# Designing an antibody Fv against an RNA-binding S4 domain protein

The target is an RNA-binding S4 domain protein from Hyphomicrobiales: MTERQRLDKWLWFARVVKTRTLAARLVTDGHVRLNSQKVTTPAKPIGAGDILTIALETKVRVLRVVAPGLRRGGYPEAKLLFEELTEDDAAVTKIPLEP

The starting Fv, numbered sequentially along each chain: VH: DVQLQESGPSLVKPSQTLSLTCSVTGDSIADDYWSWIRKFPGNRLEYMGYVHDEDDIYYNPSLKSRISITRDTSKNQYYLDLNSVTTEDTATYYCANVSRGYWGQGTLVTVSA VL: DIVLTQSPATLSVTPGNSVSLSCRASQSVRNFLHWYQQKSHESPRLLIKYADRLASGIPSRFRGRGRGTRFRLSINSVETEDFGMYFCQQDRSSLQTFGGGTKLEIK

Predicted structure:
Amino acid sequence: MTERQRLDKWLWFARVVKTRTLAARLVTDGHVRLNSQKVTTPAKPIGAGDILTIALETKVRVLRVVAPGLRRGGYPEAKLLFEELTEDDAAVTKIPLEP
Amino acid sequence: DVQLQESGPSLVKPSQTLSLTCSVTGDSIADDYWSWIRKFPGNRLEYMGYVHDEDDIYYNPSLKSRISITRDTSKNQYYLDLNSVTTEDTATYYCANVSRGYWGQGTLVTVSA
Amino acid sequence: DIVLTQSPATLSVTPGNSVSLSCRASQSVRNFLHWYQQKSHESPRLLIKYADRLASGIPSRFRGRGRGTRFRLSINSVETEDFGMYFCQQDRSSLQTFGGGTKLEIK
Repeated sequence: MTERQRLDKWLWFARVVKTRTLAARLVTDGHVRLNSQKVTTPAKPIGAGDILTIALETKVRVLRVVAPGLRRGGYPEAKLLFEELTEDDAAVTKIPLEP
Repeated sequence: DVQLQESGPSLVKPSQTLSLTCSVTGDSIADDYWSWIRKFPGNRLEYMGYVHDEDDIYYNPSLKSRISITRDTSKNQYYLDLNSVTTEDTATYYCANVSRGYWGQGTLVTVSA
Repeated sequence: DIVLTQSPATLSVTPGNSVSLSCRASQSVRNFLHWYQQKSHESPRLLIKYADRLASGIPSRFRGRGRGTRFRLSINSVETEDFGMYFCQQDRSSLQTFGGGTKLEIK
């Protein structure tokens, strides 16, 4: 089953940002790419397998979504929602898919 | 290139506090998770904890009463304080960003009278 | 605590041959299992993350596989720079843990 979750809520549950307001702002300001495409809609549904590229103030993170969050818990719980990738890994996900 | 370097005393007396500094160059310590790990004689590795910010810190339960991990983003450093040390705390101490695979070279700290 | 048991403790190999190292977890870590190499007097070097993903800059002769409780690291055609210690590490649980290591040495 591929449950989907709002991008802003997921970013907050995954502890990418400290608050849901900051999560929504990060998205609306154009700092998040979903599968290489800029997303400006905080409510954008995401699910397992999606690749997020997140431009934070001091660094860029590349995360593969593993699961939706259930709550904002501590980082040991939050890190299970994603796989931390590198820019090289993000480049691999850019391989075109033919219909 | 990101580099991590441990610094601090190599000899600490029992019952004292072991204090170490990790200096990070090539990346900001903000917005990330920074760990301390130690390797005992005999090559057993033990995860000690991490710091992210003042509201997001983790300590190994076996050390919880004795350990403090803090940071100073203006100096791009983070710190380990381990209280009430005994000879069993003799180990090589590493600072690390485990999720990115960055480790310092390690510093041997001997606890001895 | 999740215990990681590595075998064998020591593995002797002639350069050019291939080897496989084992790591067993006491309970499922899903794919939150990572492999490190550590040579004498050096910092640990990340080789494989998430069981089977080659870390940046690591030669393709290294390959990881497994899921759950049983994991293997393979080195195809061992080179002289590959000798040293190899550790598995899990971060599925709040307390991260490490295996006891496998020493890879020249035969």

All structures and all effects of substitutions described here are computed predictions rather than measurements.

## Round 1: VH D53G

VH D53, in CDR-H2, forms a salt bridge with K18 in a target loop. With glycine in its place, predicted binding suffers. G53 makes no lasting contact, and losing the carboxylate that paired with the lysine probably explains the cost. The starting design remains the reference, the best design so far.

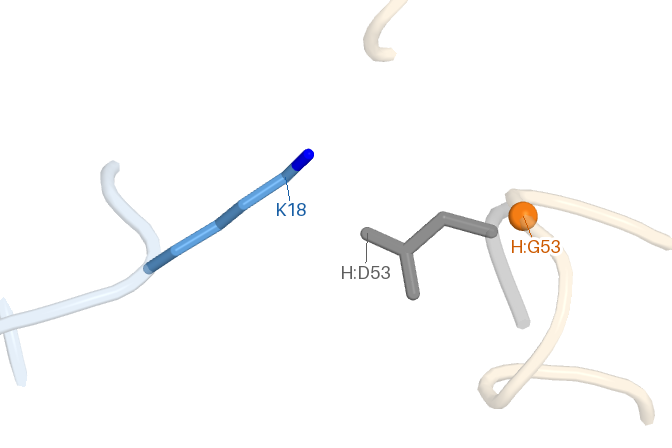
VH D53G near target K18, with the old side chain in gray, the new one in orange and target residues in blue. The close-ups each come from a single predicted structure, whose polar contacts are dashed; only those that persist from model to model count as bonds in the text.

## Round 2: VH Y33F

VH Y33, in CDR-H1, rests against Y75 on a target helix. If we introduce Y33F, we can expect much looser binding, so tyrosine stays.

F33 still meets target Y75, but other contacts shift. VH D56 now lies against target R15, VH D32 stops packing against target K59, and VH R100 approaches the similarly positive target R61. The missing hydroxyl may help position the loops, although no hydrogen bond from it to the target is evident.

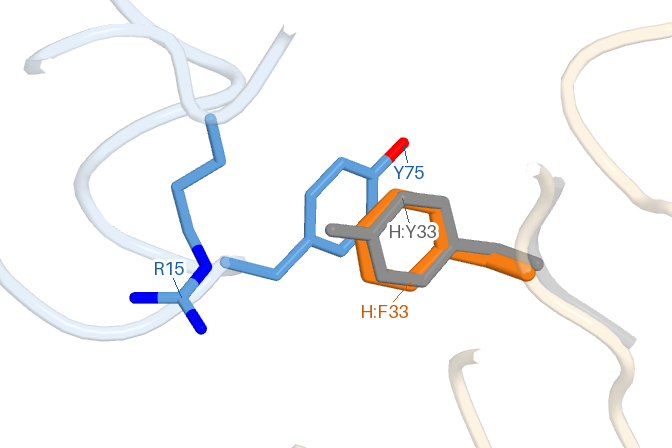
VH Y33F with target R15 and Y75.

## Round 3: VL D91N

VL D91, in CDR-L3, lies against target K79 and makes a backbone hydrogen bond to it. D91N is likely to benefit binding, and the variant becomes the reference.

N91 keeps the hydrogen bond but loses the packing, while VL S93 gains a backbone hydrogen bond to the same lysine. The aspartate had no salt bridge to lose, and a neutral amide may let the loop settle more comfortably.

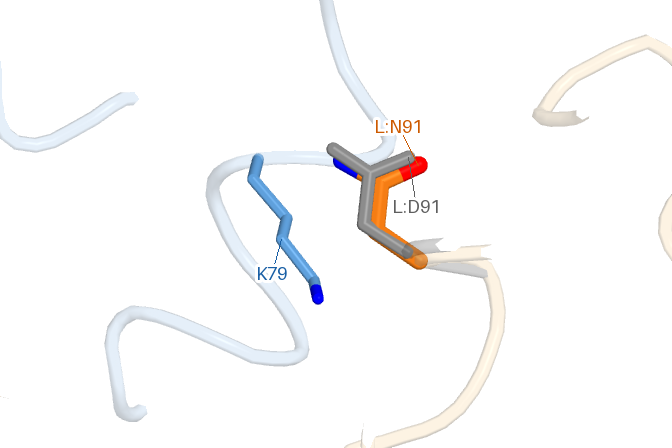
VL D91N beside target K79.

## Round 4: VH D31Y

VH D31, in CDR-H1, only grazes target K59. With D31Y, the modelled association deteriorates sharply, and the substitution is dropped.

Y31 hydrogen-bonds to target E57 and leans on target K59, which also gains a salt bridge from VH D27. These additions do not explain the decline. Bulk or lost negative charge may be responsible, but the lesson is that extra contacts need not improve a design.

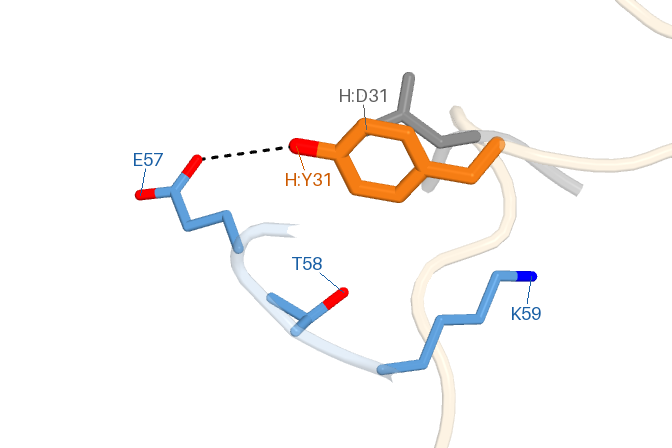
VH D31Y with target E57, T58 and K59.

## Round 5: VH Y33F

The tyrosine that meets target Y75 is exchanged again, now with VL N91 present. Introducing Y33F is predicted to lower binding greatly, and the reference stands.

The ring contact survives, and VH S28 gains a backbone hydrogen bond to target K59. Since the surrounding changes differ from round 2, the absent hydroxyl is the common thread, though its role remains unclear.

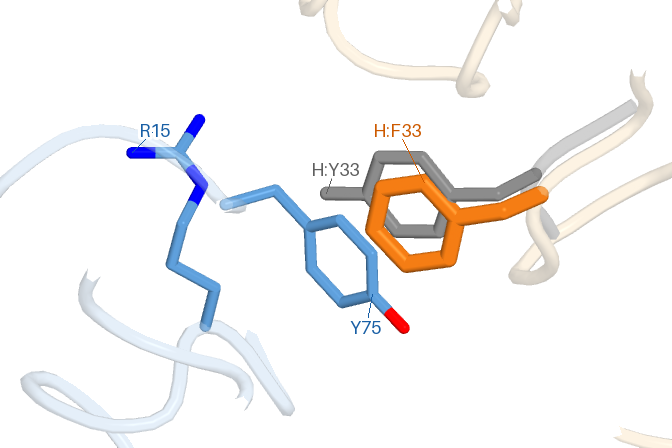
VH Y33F shown with target R15 and Y75.

## Round 6: VL F32L

VL F32, in CDR-L1, covers L80 on a target helix. On changing it to leucine, computed binding suffers, so phenylalanine is retained. L32 only brushes target L80. Both side chains are hydrophobic, but leucine probably lacks the reach and broad face of the ring.

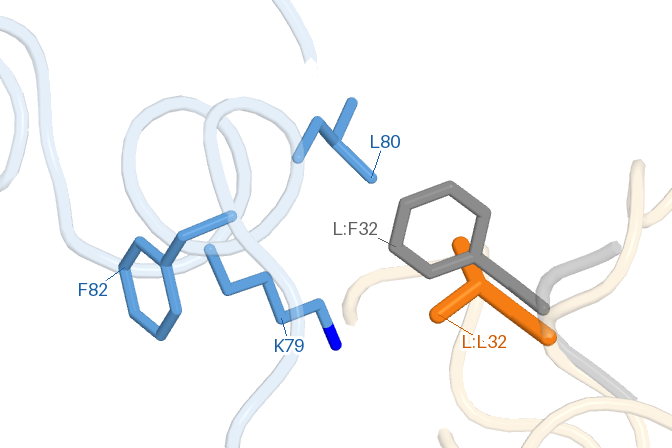
VL F32L with target K79, L80 and F82.

## Round 7: VL S93F

VL S93, in CDR-L3, has a backbone hydrogen bond to target K79. If we introduce S93F, the prediction is looser binding, and serine stays. The hydrogen bond persists and the ring finds no partner on the target. The contacts leave the loss unexplained, though an exposed hydrophobic group may suit this loop poorly.

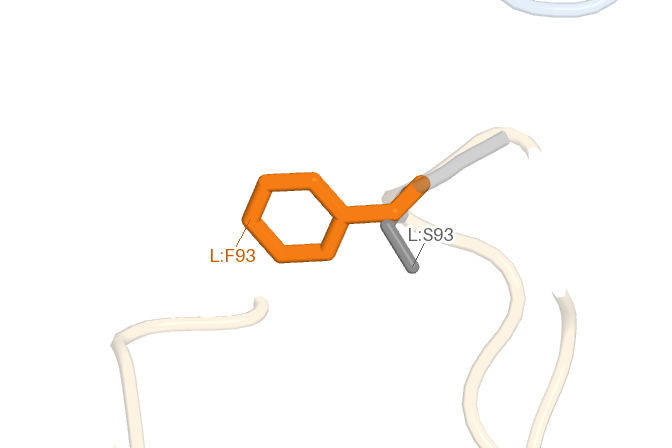
VL S93F, with no target residue close enough to be drawn.

## Round 8: VL S56D

VL S56, in CDR-L2, hydrogen-bonds to target D88. Relative to the reference, S56D is likely to be highly detrimental to binding, and it is discarded.

The variant cannot be placed reliably on the target, so its contacts are unknown. Repulsion is a plausible cause, since a hydroxyl that can donate a hydrogen bond becomes a carboxylate near target D88 and D89.

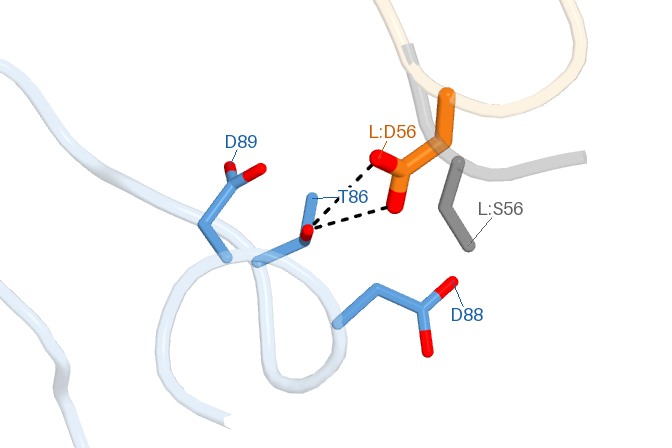
VL S56D with target T86, D88 and D89.

## Round 9: VH E54D

VH E54, in CDR-H2, has no consistent contact with the target. With E54D, the predicted association seems to hold. D54 is equally unengaged, so shortening the side chain while keeping its charge apparently matters little. The reference keeps glutamate.

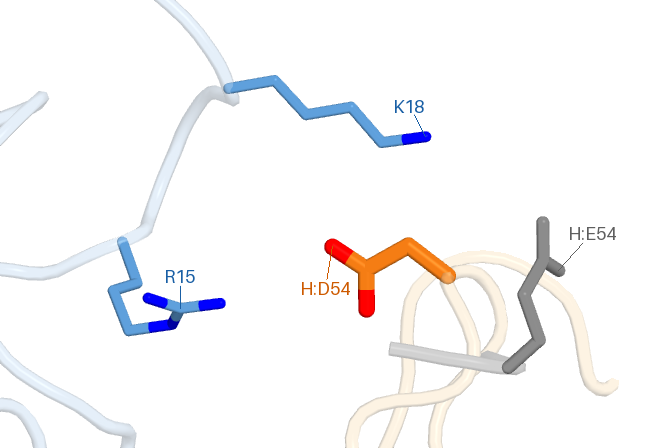
VH E54D with target R15 and K18, the old binder laid onto the new pose.

## Round 10: VL Q96M

VL Q96, in CDR-L3, makes only glancing contact with target K79. Introducing Q96M is expected to raise binding, and it joins VL N91 in the new reference.

M96 has no persistent target contact, so the interface offers no direct explanation. This position typically lies near the junction of VH and VL, where a flexible nonpolar side chain might support the loop.

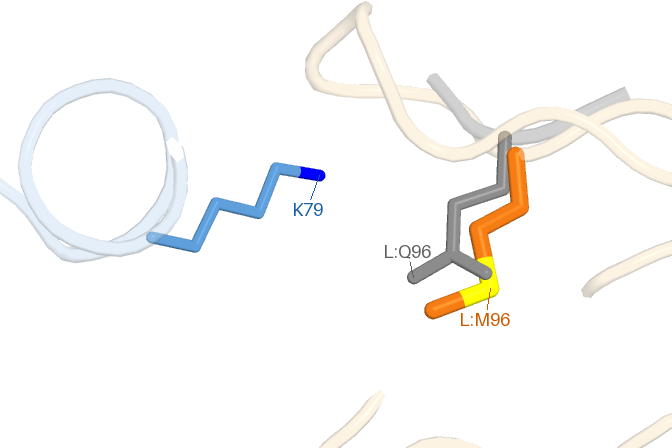
VL Q96M near target K79.

## Round 11: VL N91D

VL N91, with its backbone hydrogen bond to target K79, reverts to aspartate. Predicted binding suffers, and asparagine is kept. D91 preserves the hydrogen bond but again forms no salt bridge. Together with round 3, this shows a preference for the amide with either glutamine or methionine at VL 96. A nearby lysine does not automatically call for an acid.

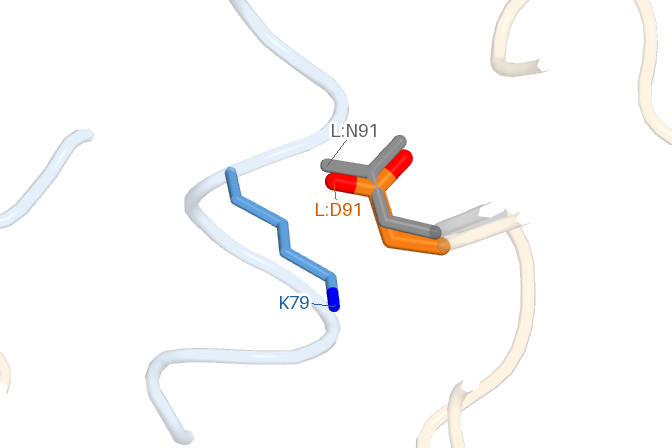
VL N91D beside target K79.

## Round 12: VH Y50H

VH Y50, in CDR-H2, sits against target Y75, as VH Y33 does. If we introduce Y50H, we should expect far looser binding, so the reference is unchanged. H50 still touches target Y75, but its smaller, more polar ring probably makes a poorer partner for that aromatic surface.

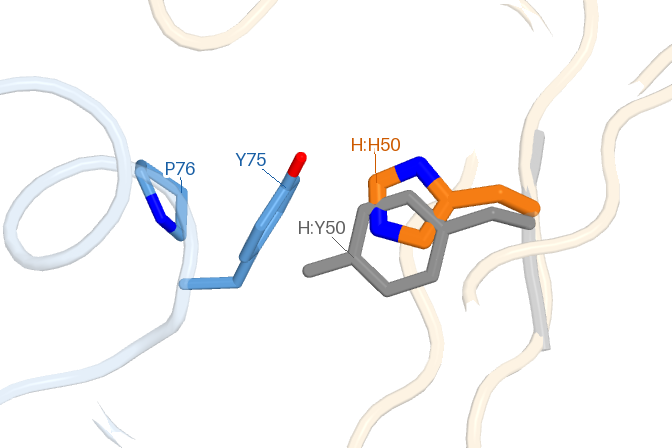
VH Y50H with target Y75 and P76.

## Round 13: VH D56E

VH D56, in CDR-H2, forms a salt bridge with R15 in a target loop. D56E is likely to be detrimental to binding, and aspartate stays.

E56 keeps the bridge and adds packing against the arginine, so no lost contact accounts for this. The longer side chain may pay more to hold its position. Compare round 9, where the difference between these acids hardly registers at an unengaged site.

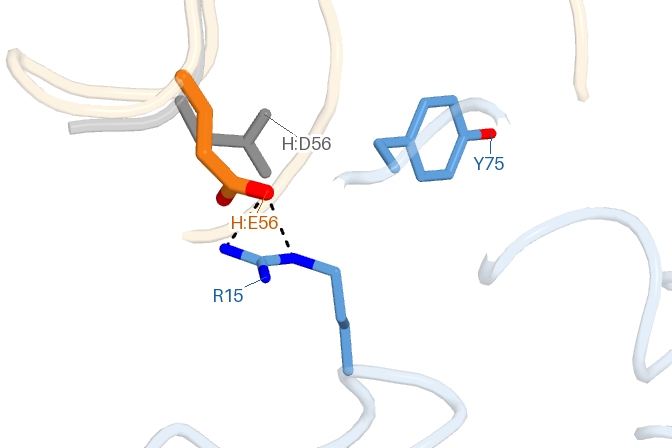
VH D56E with target R15 and Y75.

## Round 14: VL F32L

The phenylalanine over target L80 becomes leucine again, this time alongside VL M96. With F32L, the modelled association deteriorates, and the reference stands. L32 once more scarcely reaches target L80. VL N91 gains a hydrogen bond to target K79, which apparently cannot make up for the lost hydrophobic contact.

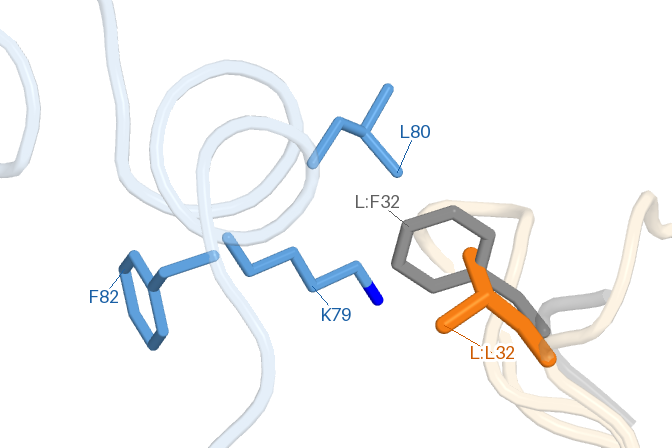
VL F32L shown with target K79, L80 and F82.

## Round 15: VL R30Y

VL R30, in CDR-L1, lightly touches target V66 and L80 in the reference. Introducing R30Y is predicted to lower binding drastically, so arginine remains.

No trustworthy pose emerges, which leaves the cause uncertain. In the starting design this arginine hydrogen-bonds to the backbone of target L80, so its reach or charge may matter more than its present contacts suggest.

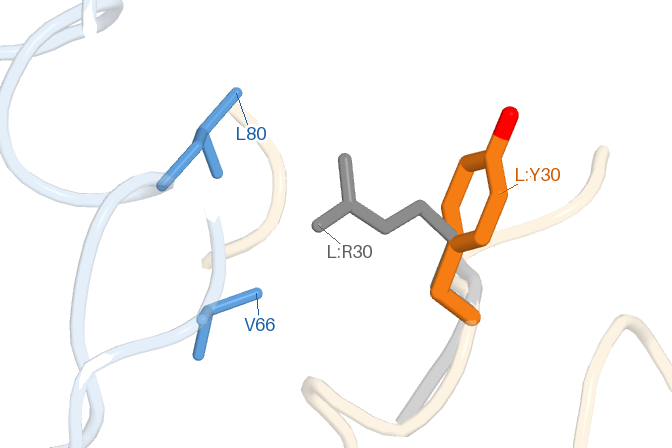
VL R30Y with target V66 and L80, the variant laid onto the earlier design's pose.

## Round 16: VL S94R

VL S94, in CDR-L3, nestles against P76 on a target helix. With arginine here, computed binding suffers badly, and serine is retained. R94 still contacts the proline, so the reason must be inferred: a long, positive side chain may crowd this spot or be repelled by target K79.

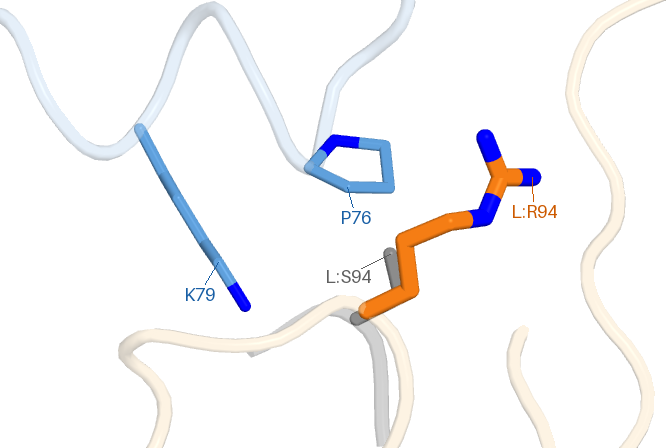
VL S94R with target P76 and K79.

## Round 17: VL F32V

VL F32, the partner of target L80, now becomes valine. If we introduce F32V, the expected result is looser binding, and phenylalanine stays. V32 has no stable target contact, although VL N91 gains packing and a hydrogen bond with target K79. As with leucine, the smaller side chain seems unable to span the gap to target L80.

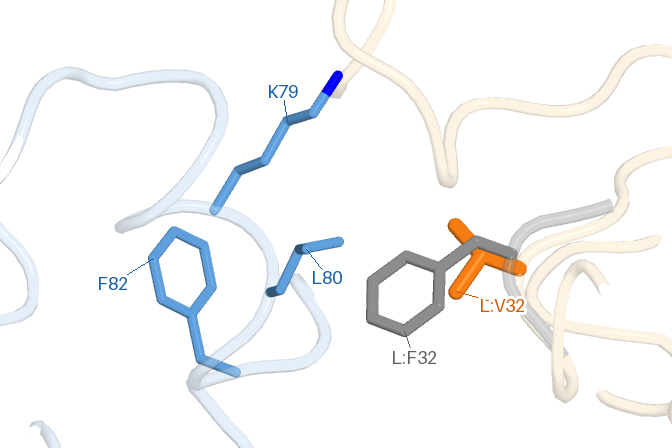
VL F32V with target K79, L80 and F82.

## The final design

The best design overall carries VL D91N/Q96M, both in CDR-L3. It is predicted to bind better than the starting Fv, and its modelled interface is moderately confident.

Its sequence: VH: DVQLQESGPSLVKPSQTLSLTCSVTGDSIADDYWSWIRKFPGNRLEYMGYVHDEDDIYYNPSLKSRISITRDTSKNQYYLDLNSVTTEDTATYYCANVSRGYWGQGTLVTVSA VL: DIVLTQSPATLSVTPGNSVSLSCRASQSVRNFLHWYQQKSHESPRLLIKYADRLASGIPSRFRGRGRGTRFRLSINSVETEDFGMYFCQQNRSSLMTFGGGTKLEIK

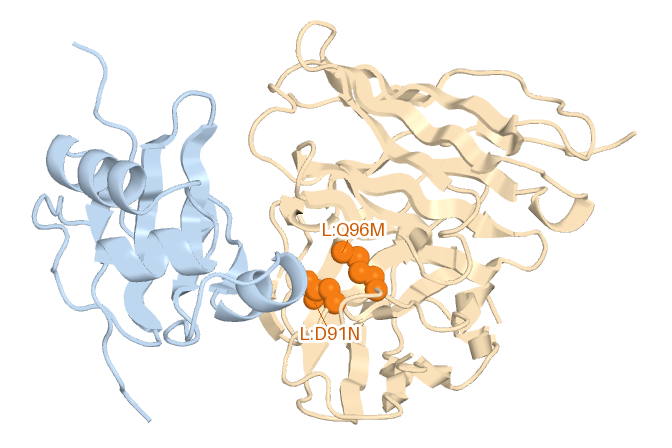
The whole final complex, with the target in pale blue, the binder in pale orange and side chains that differ from the start as orange spheres.

## What this target wants from a binder

The predictions favor large aromatic side chains against the target's helical stretch from Y75 to L80: tyrosines at VH 33 and VH 50 for target Y75, and phenylalanine at VL 32 for target L80. Near target P76 and K79, they favor neutral polar residues, with asparagine at VL 91 and serines at VL 93 and VL 94. Methionine at VL 96 and arginine at VL 30 are also preferred, despite little direct contact.

Elsewhere, the predictions favor matching the target's charges, with aspartates at VH 53 and VH 56 for target K18 and R15, and a neutral serine at VL 56 for target D88. The model also pairs VH D32 with target K59, VL K49 with target D89, and VL N31, Y50 and R53 with target E83, but these positions remain untested.

The changes to avoid, by these predictions, are trimming the aromatic side chains, removing or lengthening the paired CDR-H2 aspartates, placing an acid at VL 56 or VL 91, and adding bulk at VH 31, VL 93 or VL 94.